Researcher: The target is a head completion nuclease from an unclassified Caudoviricetes phage, possibly just one domain of it.

Target sequence: MSEQNKNVAKGHNIKNLKPRKGGHFKQGYFDASDKYVGARPVIYRSGLELKVFNLFERSPGIKHWSSEPDFIVIKYMYGGKLRQYNVDVYAEYHNGVKEIIEIKPYAQTQQPEAHRYFGKEARYAKDVETYQRNIAKWEAAWKYANENNMRFKIITDMALKQFNI

Starting design, an 86-residue minibinder: MKKKIFKFLISELKGGNYALFFALFSFFDFTKKEKIEFLKELYKVMVKKKISVEEFQNLVNNYFVPTDEKLQKTYEKLIKKFEKKQ

Backbone model:
Amino acid sequence: MSEQNKNVAKGHNIKNLKPRKGGHFKQGYFDASDKYVGARPVIYRSGLELKVFNLFERSPGIKHWSSEPDFIVIKYMYGGKLRQYNVDVYAEYHNGVKEIIEIKPYAQTQQPEAHRYFGKEARYAKDVETYQRNIAKWEAAWKYANENNMRFKIITDMALKQFNI
Amino acid sequence: MKKKIFKFLISELKGGNYALFFALFSFFDFTKKEKIEFLKELYKVMVKKKISVEEFQNLVNNYFVPTDEKLQKTYEKLIKKFEKKQ
């Protein structure tokens, strides 16, 4: 990778501009059209993200879209701490609608059910905490969207299956 | 699958999670009867959280356009109830 050789002068590491290899989630570069506006290279960080990016590229109603938009910064309180939440996608439609979008497996929008965690009490507690934090950040994202004349959506694998994607 | 999603979203509204409801609602088709049930539960949540009648109206108009006559009549009744509680 010749890019690291060019960065030797002052120590900036641009590893965040690369897909993670060998991890738990599929990642890679996405070849986005002129519809895409924002930082490049475009990186999908899951198979679900890849499906959503392809959907937006094929959707004639979408005028522009961005991945990991740095101009959308949402703050929320959880556990007594002020936290920052960055949405996965920003989209603009030809009809003037603007959306901020979270991409999430449907299973992770579901409240953990204790009976499904027999013998896994530590994992249950962790998943409950994650769910509660997600609820807090999604409430903040929804408020941000309304205050900025945008909509907040969560695209799930369940929603994509409804449209044969 | 659609009945599972309906039950899920009703449960989230009853739990007060209307942001999650609005974030997912538009991706699925629901019957007129189901939409009336959602609207009634949304009303209950908005009253409990002391959301203003203006905010309730804005949310319904932006996310939950009542195009059916029965749905519209239900919405109008709920607005009148909301105004009396403010």

Where does it sit?

Modeller: Mainly on the target's strand from Arg151 to Ile155, the helix bearing Trp138 and Trp142, and the helical stretch around Met158 and Gln162. The binder's second helix supplies much of the contact. All structures here are computed, and every verdict on binding is a prediction, not a measurement.

Researcher: What does Tyr18→Leu do? That binder tyrosine lies in the second helix, against the target's Trp142.

Modeller: It is predicted to improve binding, and the mutant becomes the current lead. Leucine still meets Trp142, and a wholly nonpolar group may suit that spot better. Elsewhere, binder Tyr63 gains a hydrogen bond to the target's Phe152 backbone, while the first helix loses contact with the target's Tyr106, Thr109 and Tyr131, so the cause may not be purely local.

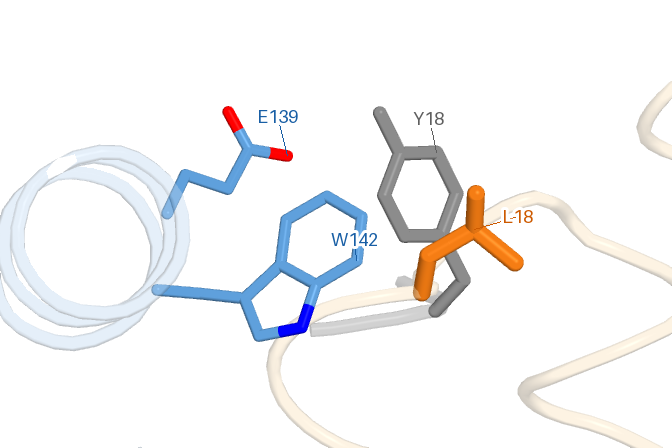
Tyr18→Leu near target Glu139 and Trp142, with the old side chain gray, the new one orange and target residues blue. Only one of the repeated predictions is pictured each time, with dashes for its possible hydrogen bonds; the text follows the consensus of the predictions, so the two can differ.

Researcher: And Leu24→His? This leucine, in the same helix, touches the target's Thr109 and Ile154.

Modeller: Predicted affinity falls sharply, and the mutant cannot be placed reliably on the target. A polar ring is probably a poor substitute for leucine against the hydrophobic Ile154.

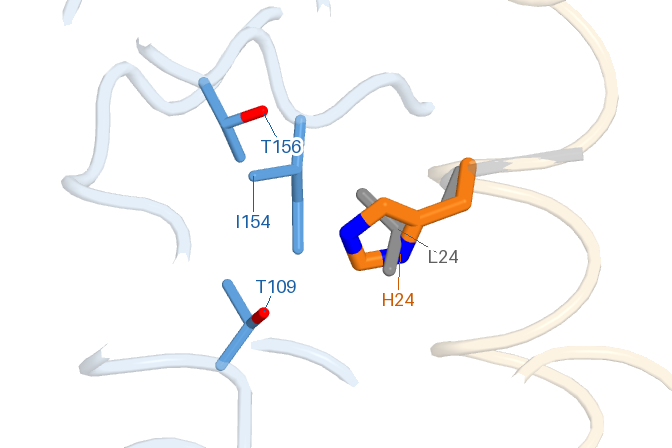
Leu24→His with target Thr109, Ile154 and Thr156.

Researcher: Its neighbour Ala23 rests against target residues Phe152 to Ile154, with a backbone-to-backbone hydrogen bond to Ile154. What about Ala23→Gly?

Modeller: That is predicted to strengthen binding, and it is carried forward. Only the hydrogen bond remains at this position, but binder Ala19, Leu20 and Phe27 gain contacts with the target's Trp138, Thr109 and Phe163, respectively. Glycine usually costs helix stability, yet here losing the methyl group may let the helix settle closer.

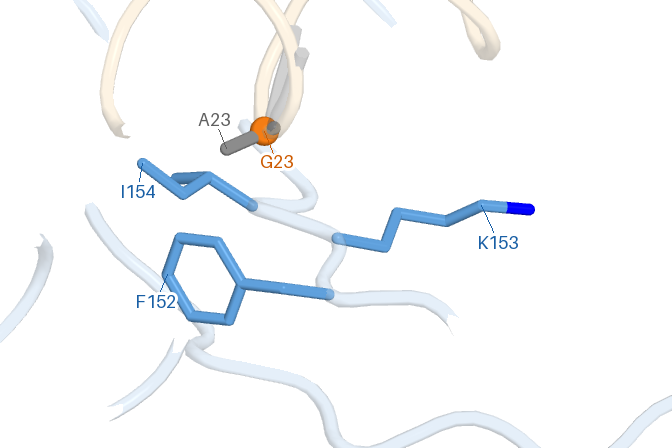
Ala23→Gly beside target Phe152, Lys153 and Ile154.

Researcher: How does Leu20→Arg fare? That second-helix leucine now touches the target's Thr109 and Trp138.

Modeller: It is predicted to be deleterious. Arginine hydrogen-bonds to target Tyr131 and lies along Ile135 and Trp138, but no longer meets Thr109, and binder Ala19 loses Trp138. The new bond probably cannot repay the cost of putting a charge in a largely nonpolar patch.

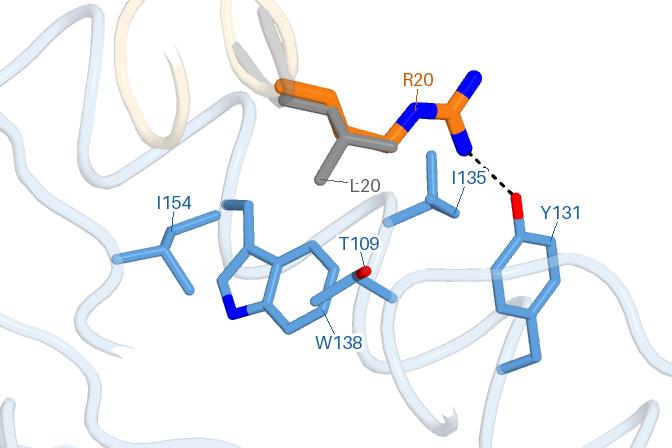
Leu20→Arg among target Thr109, Tyr131, Ile135, Trp138 and Ile154.

Researcher: What about Gly23→Val, where the lead has just that backbone bond to the target's Ile154?

Modeller: Valine is predicted to impair binding severely, and no trustworthy arrangement of the complex emerges. With glycine favored over alanine, the likely explanation is that a branched side chain has no room between helix and strand.

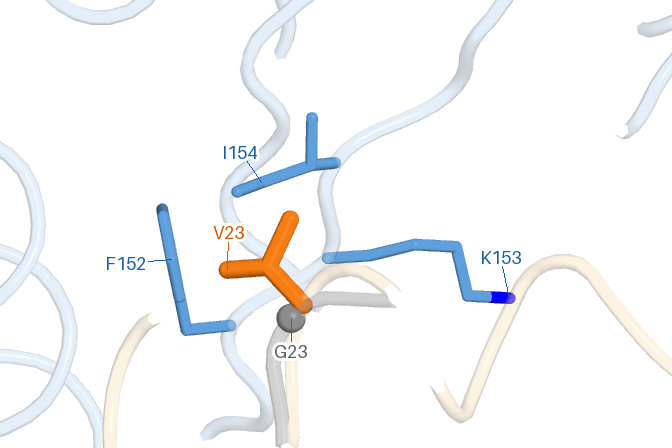
Gly23→Val overlaid on the earlier design's pose, with target Phe152, Lys153 and Ile154.

Researcher: At the binder's N-terminus, Met1 leans on the target's Met158. What does Met1→Phe do?

Modeller: It is predicted to be neutral, so Met1 stays. Phenylalanine keeps that contact, while binder Phe28 loses its own with Met158. Either hydrophobic side chain seems adequate here.

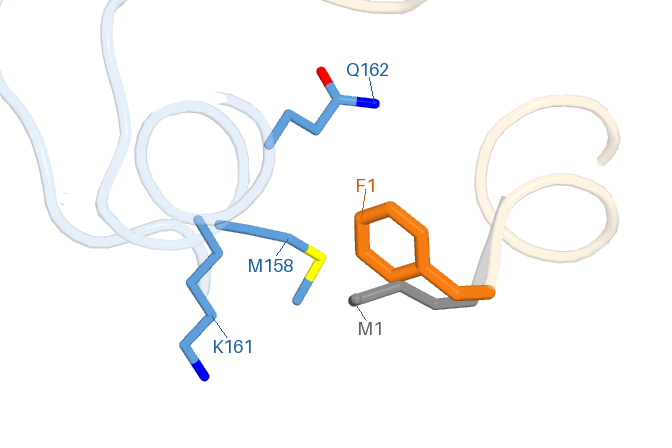
Met1→Phe near target Met158, Lys161 and Gln162.

Researcher: And Lys44→Glu, in the third helix? The lysine has no lasting contact with the target.

Modeller: Predicted affinity is essentially unchanged, and the lead stands. Glutamate makes no lasting contact either, so the charge reversal is probably too remote to matter.

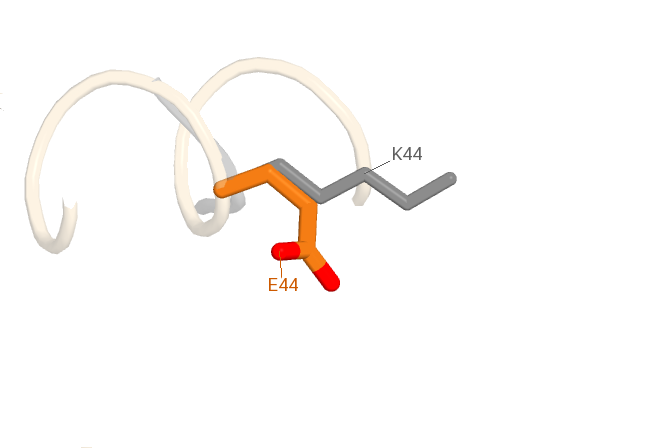
Lys44→Glu, with no target residue near enough to draw.

Researcher: Phe27, in the second helix, touches the target's Lys153, Ile155, Ala159, Leu160 and Phe163. What happens with Phe27→Met?

Modeller: Predicted affinity rises, making this the current lead. Methionine keeps those partners except Leu160. The ring may have been too bulky, with a slimmer side chain fitting more easily.

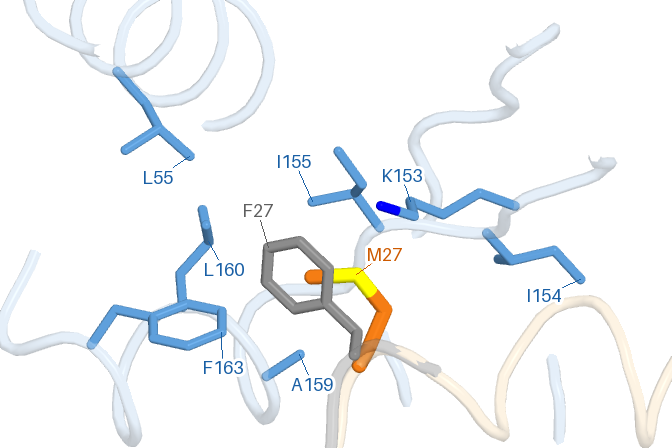
Phe27→Met with target residues including Lys153, Ile155, Ala159, Leu160 and Phe163.

Researcher: What of Phe8→Tyr? This first-helix ring sits against the target's Gln110.

Modeller: The prediction barely moves, so Phe8 is retained. Tyrosine keeps the contact and adds a hydrogen bond to Gln110, which may merely replace bonds to water.

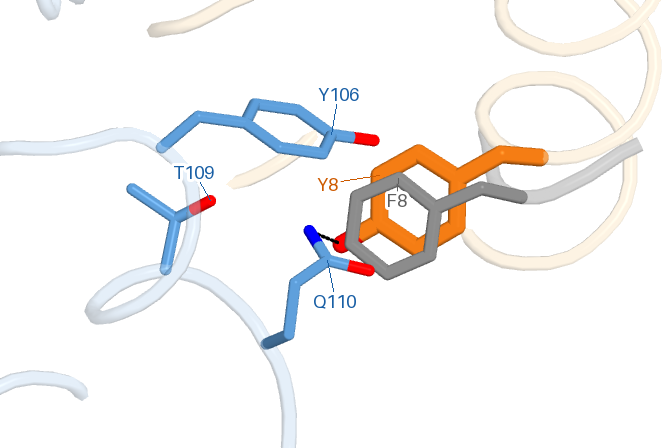
Phe8→Tyr near target Tyr106, Thr109 and Gln110.

Researcher: How about Leu18→Gly, at the leucine lying against the target's Trp142?

Modeller: It is predicted to weaken binding. Glycine only grazes Glu139 and Trp142, and binder Asn62 loses its hydrogen bonds to the target's Met150 and Arg151. Unlike position 23, this spot seems to need a side chain to cover the target's surface.

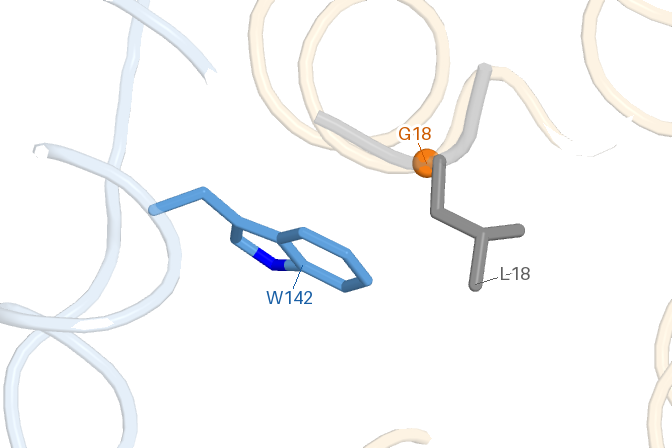
Leu18→Gly beside target Trp142.

Researcher: And Leu20→Val? In the current lead, that leucine's partner is the target's Trp138.

Modeller: This mutation is predicted to be neutral, and leucine stays. Valine still reaches Trp138, although binder Leu24 loses target Thr109. Taken with the arginine mutant, this suggests that nonpolar character matters more here than exact size.

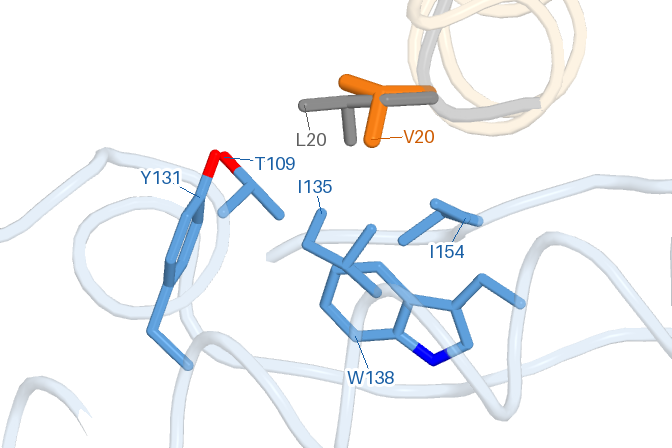
Leu20→Val with target Thr109, Tyr131, Ile135, Trp138 and Ile154.

Researcher: In the fourth helix, Tyr63 lies against the target's Arg151 and hydrogen-bonds to its Phe152 backbone. What does Tyr63→Arg do?

Modeller: Predicted affinity falls. Both interactions disappear, and the new positive charge sits close to Arg151, probably repelling it. Binder Leu24 also loses target Thr109, and binder Asn62 its bond to the Met150 backbone.

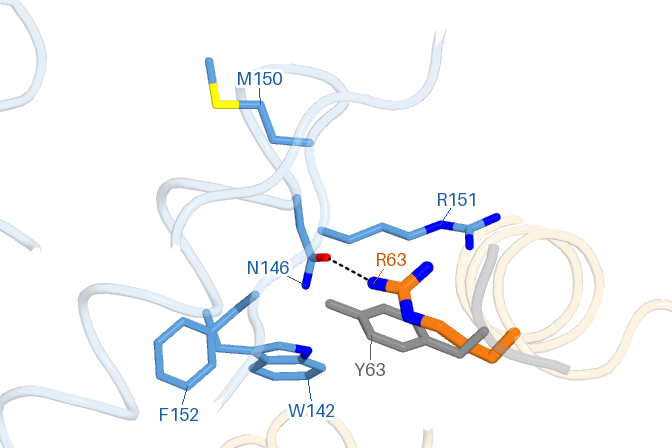
Tyr63→Arg near target Trp142, Asn146, Met150, Arg151 and Phe152.

Researcher: What about Met27→Arg? The methionine touches the target's Lys153, Ile155, Ala159 and Phe163.

Modeller: Arginine is predicted to diminish binding. It lies along Lys153 and Ile155 but loses the other partners, and brings its charge near that of Lys153. Repulsion and bulk probably outweigh a new hydrogen bond from binder Ser26 to Lys153 and a contact between binder Phe28 and target Tyr106.

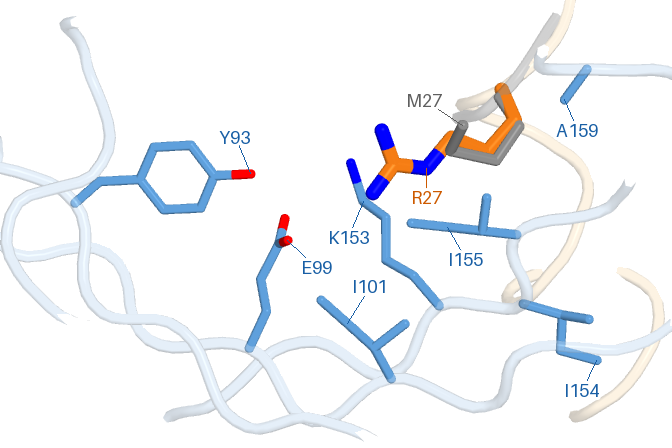
Met27→Arg with target residues including Lys153, Ile154, Ile155 and Ala159.

Researcher: And Asp29→Glu, in the loop after the second helix? The aspartate just brushes the target's Gln162.

Modeller: Predicted binding holds about level, leaving the lead as it is. Glutamate has the same charge and the same glancing contact, so its extra length apparently offers nothing.

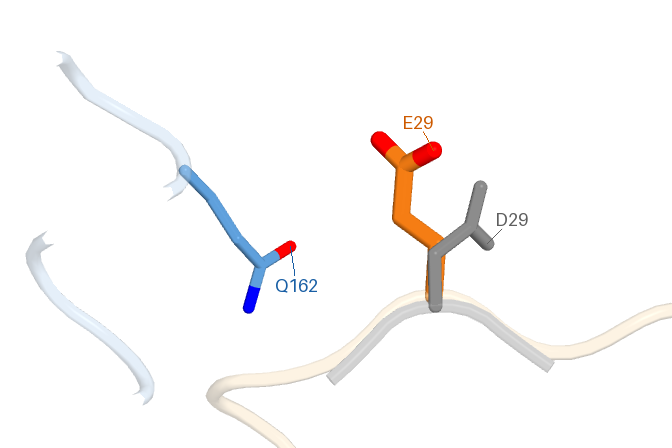
Asp29→Glu beside target Gln162.

Researcher: Asn17, in the loop before that helix, has no persistent target contact in the current lead. How does Asn17→Ile fare?

Modeller: It is predicted to impair binding. Isoleucine finds no persistent partner either, while binder Phe28 loses target Met158 and binder Asn62 its bond to the Met150 backbone. Local contacts don't explain this, though asparagine may help shape the start of the helix.

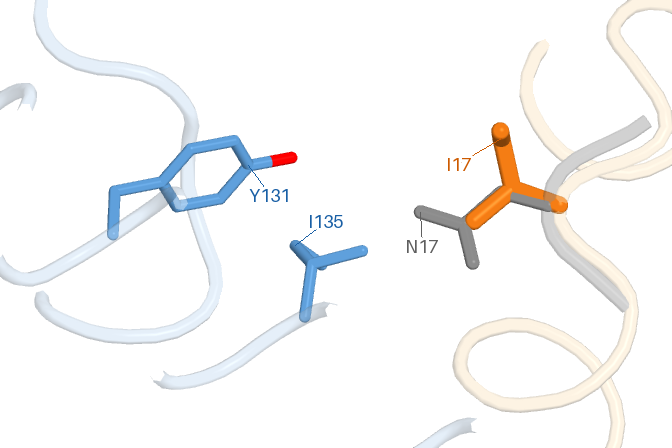
Asn17→Ile near target Tyr131 and Ile135.

Researcher: What does Leu18→Phe do to the leucine's contact with the target's Trp142?

Modeller: The mutation is predicted to be neutral, and Leu18 remains. Phenylalanine also rests on Trp142, so a ring seems acceptable. Tyrosine's drawback may have been its hydroxyl, although that comparison comes from an earlier design.

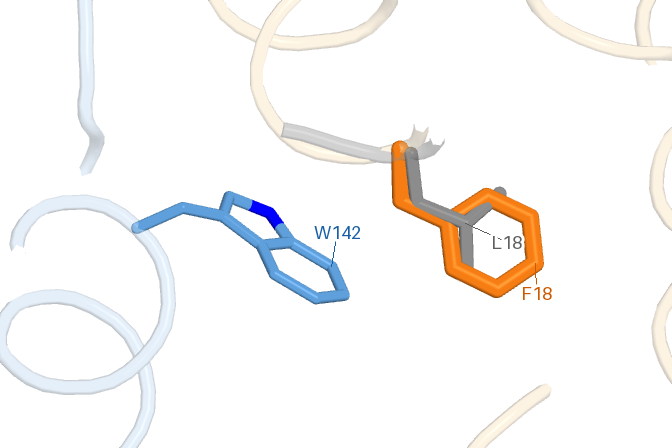
Leu18→Phe beside target Trp142.

Researcher: And Met27→Ala, again at the methionine touching the target's Lys153, Ile155, Ala159 and Phe163?

Modeller: It is predicted to boost binding and becomes the current lead. Of those partners alanine keeps only Lys153, but its backbone hydrogen-bonds to target Gln162, and binder Ser26 gains a bond to the target's Phe152 backbone. The progression from phenylalanine through methionine to alanine suggests that less bulk lets these polar groups meet.

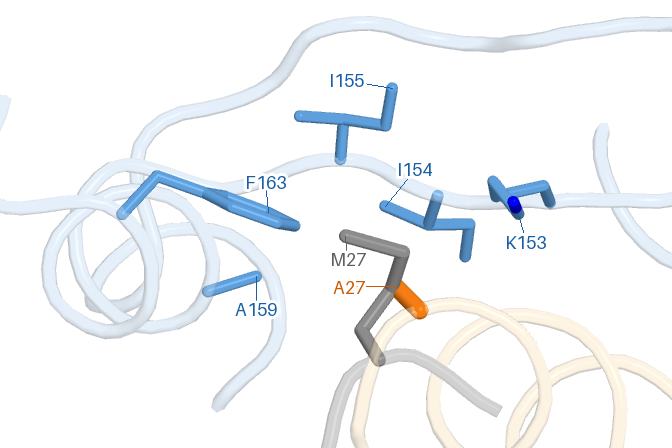
Met27→Ala with target Lys153, Ile154, Ile155, Ala159 and Phe163.

Researcher: Which design comes out best overall?

Modeller: That one, carrying Tyr18→Leu + Ala23→Gly + Phe27→Ala relative to the start. It is predicted to bind far more strongly than the starting design, and its interface is modelled with confidence.

Final sequence: MKKKIFKFLISELKGGNLALFFGLFSAFDFTKKEKIEFLKELYKVMVKKKISVEEFQNLVNNYFVPTDEKLQKTYEKLIKKFEKKQ

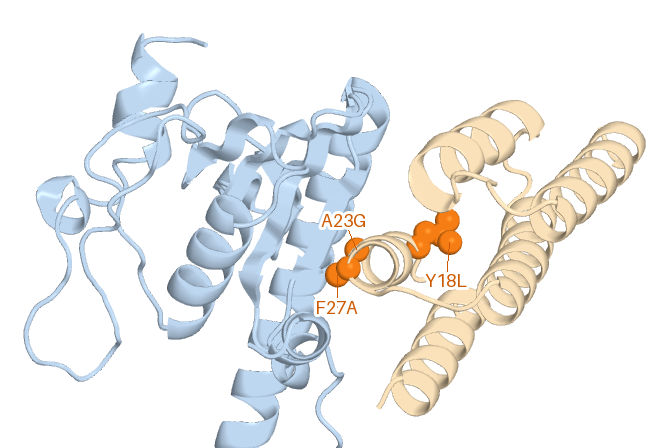
The whole final complex, with the target pale blue, the binder pale orange and side chains that differ from the start as orange spheres.

Researcher: So what does this target want from a binder?

Modeller: The predictions favor a helix lying close to the target's strand, with glycine at binder position 23, whose backbone bonds to Ile154, and a small uncharged residue such as alanine at 27. Around these they favor nonpolar side chains: leucine or phenylalanine at 18 against Trp142, leucine or valine at 20 against Trp138, and leucine at 24 against Thr109 and Ile154. Binder Tyr63 is worth keeping for its contacts with Arg151 and the Phe152 backbone, as is Asn17, for less clear reasons. Binder Ala19, Phe22 and Leu59 also cover Trp142, and Ser26, Phe28 and Asn62 add contacts, but none of these is tested by mutation.

The predictions disfavor bulk at 23 and 27, glycine at 18, histidine at 24, and arginine at 20, 27 or 63, the last two facing the target's positive Lys153 and Arg151. The substitutions at 1, 8, 29 and 44 make little predicted difference. Here, close fit appears to matter more than simply adding contacts.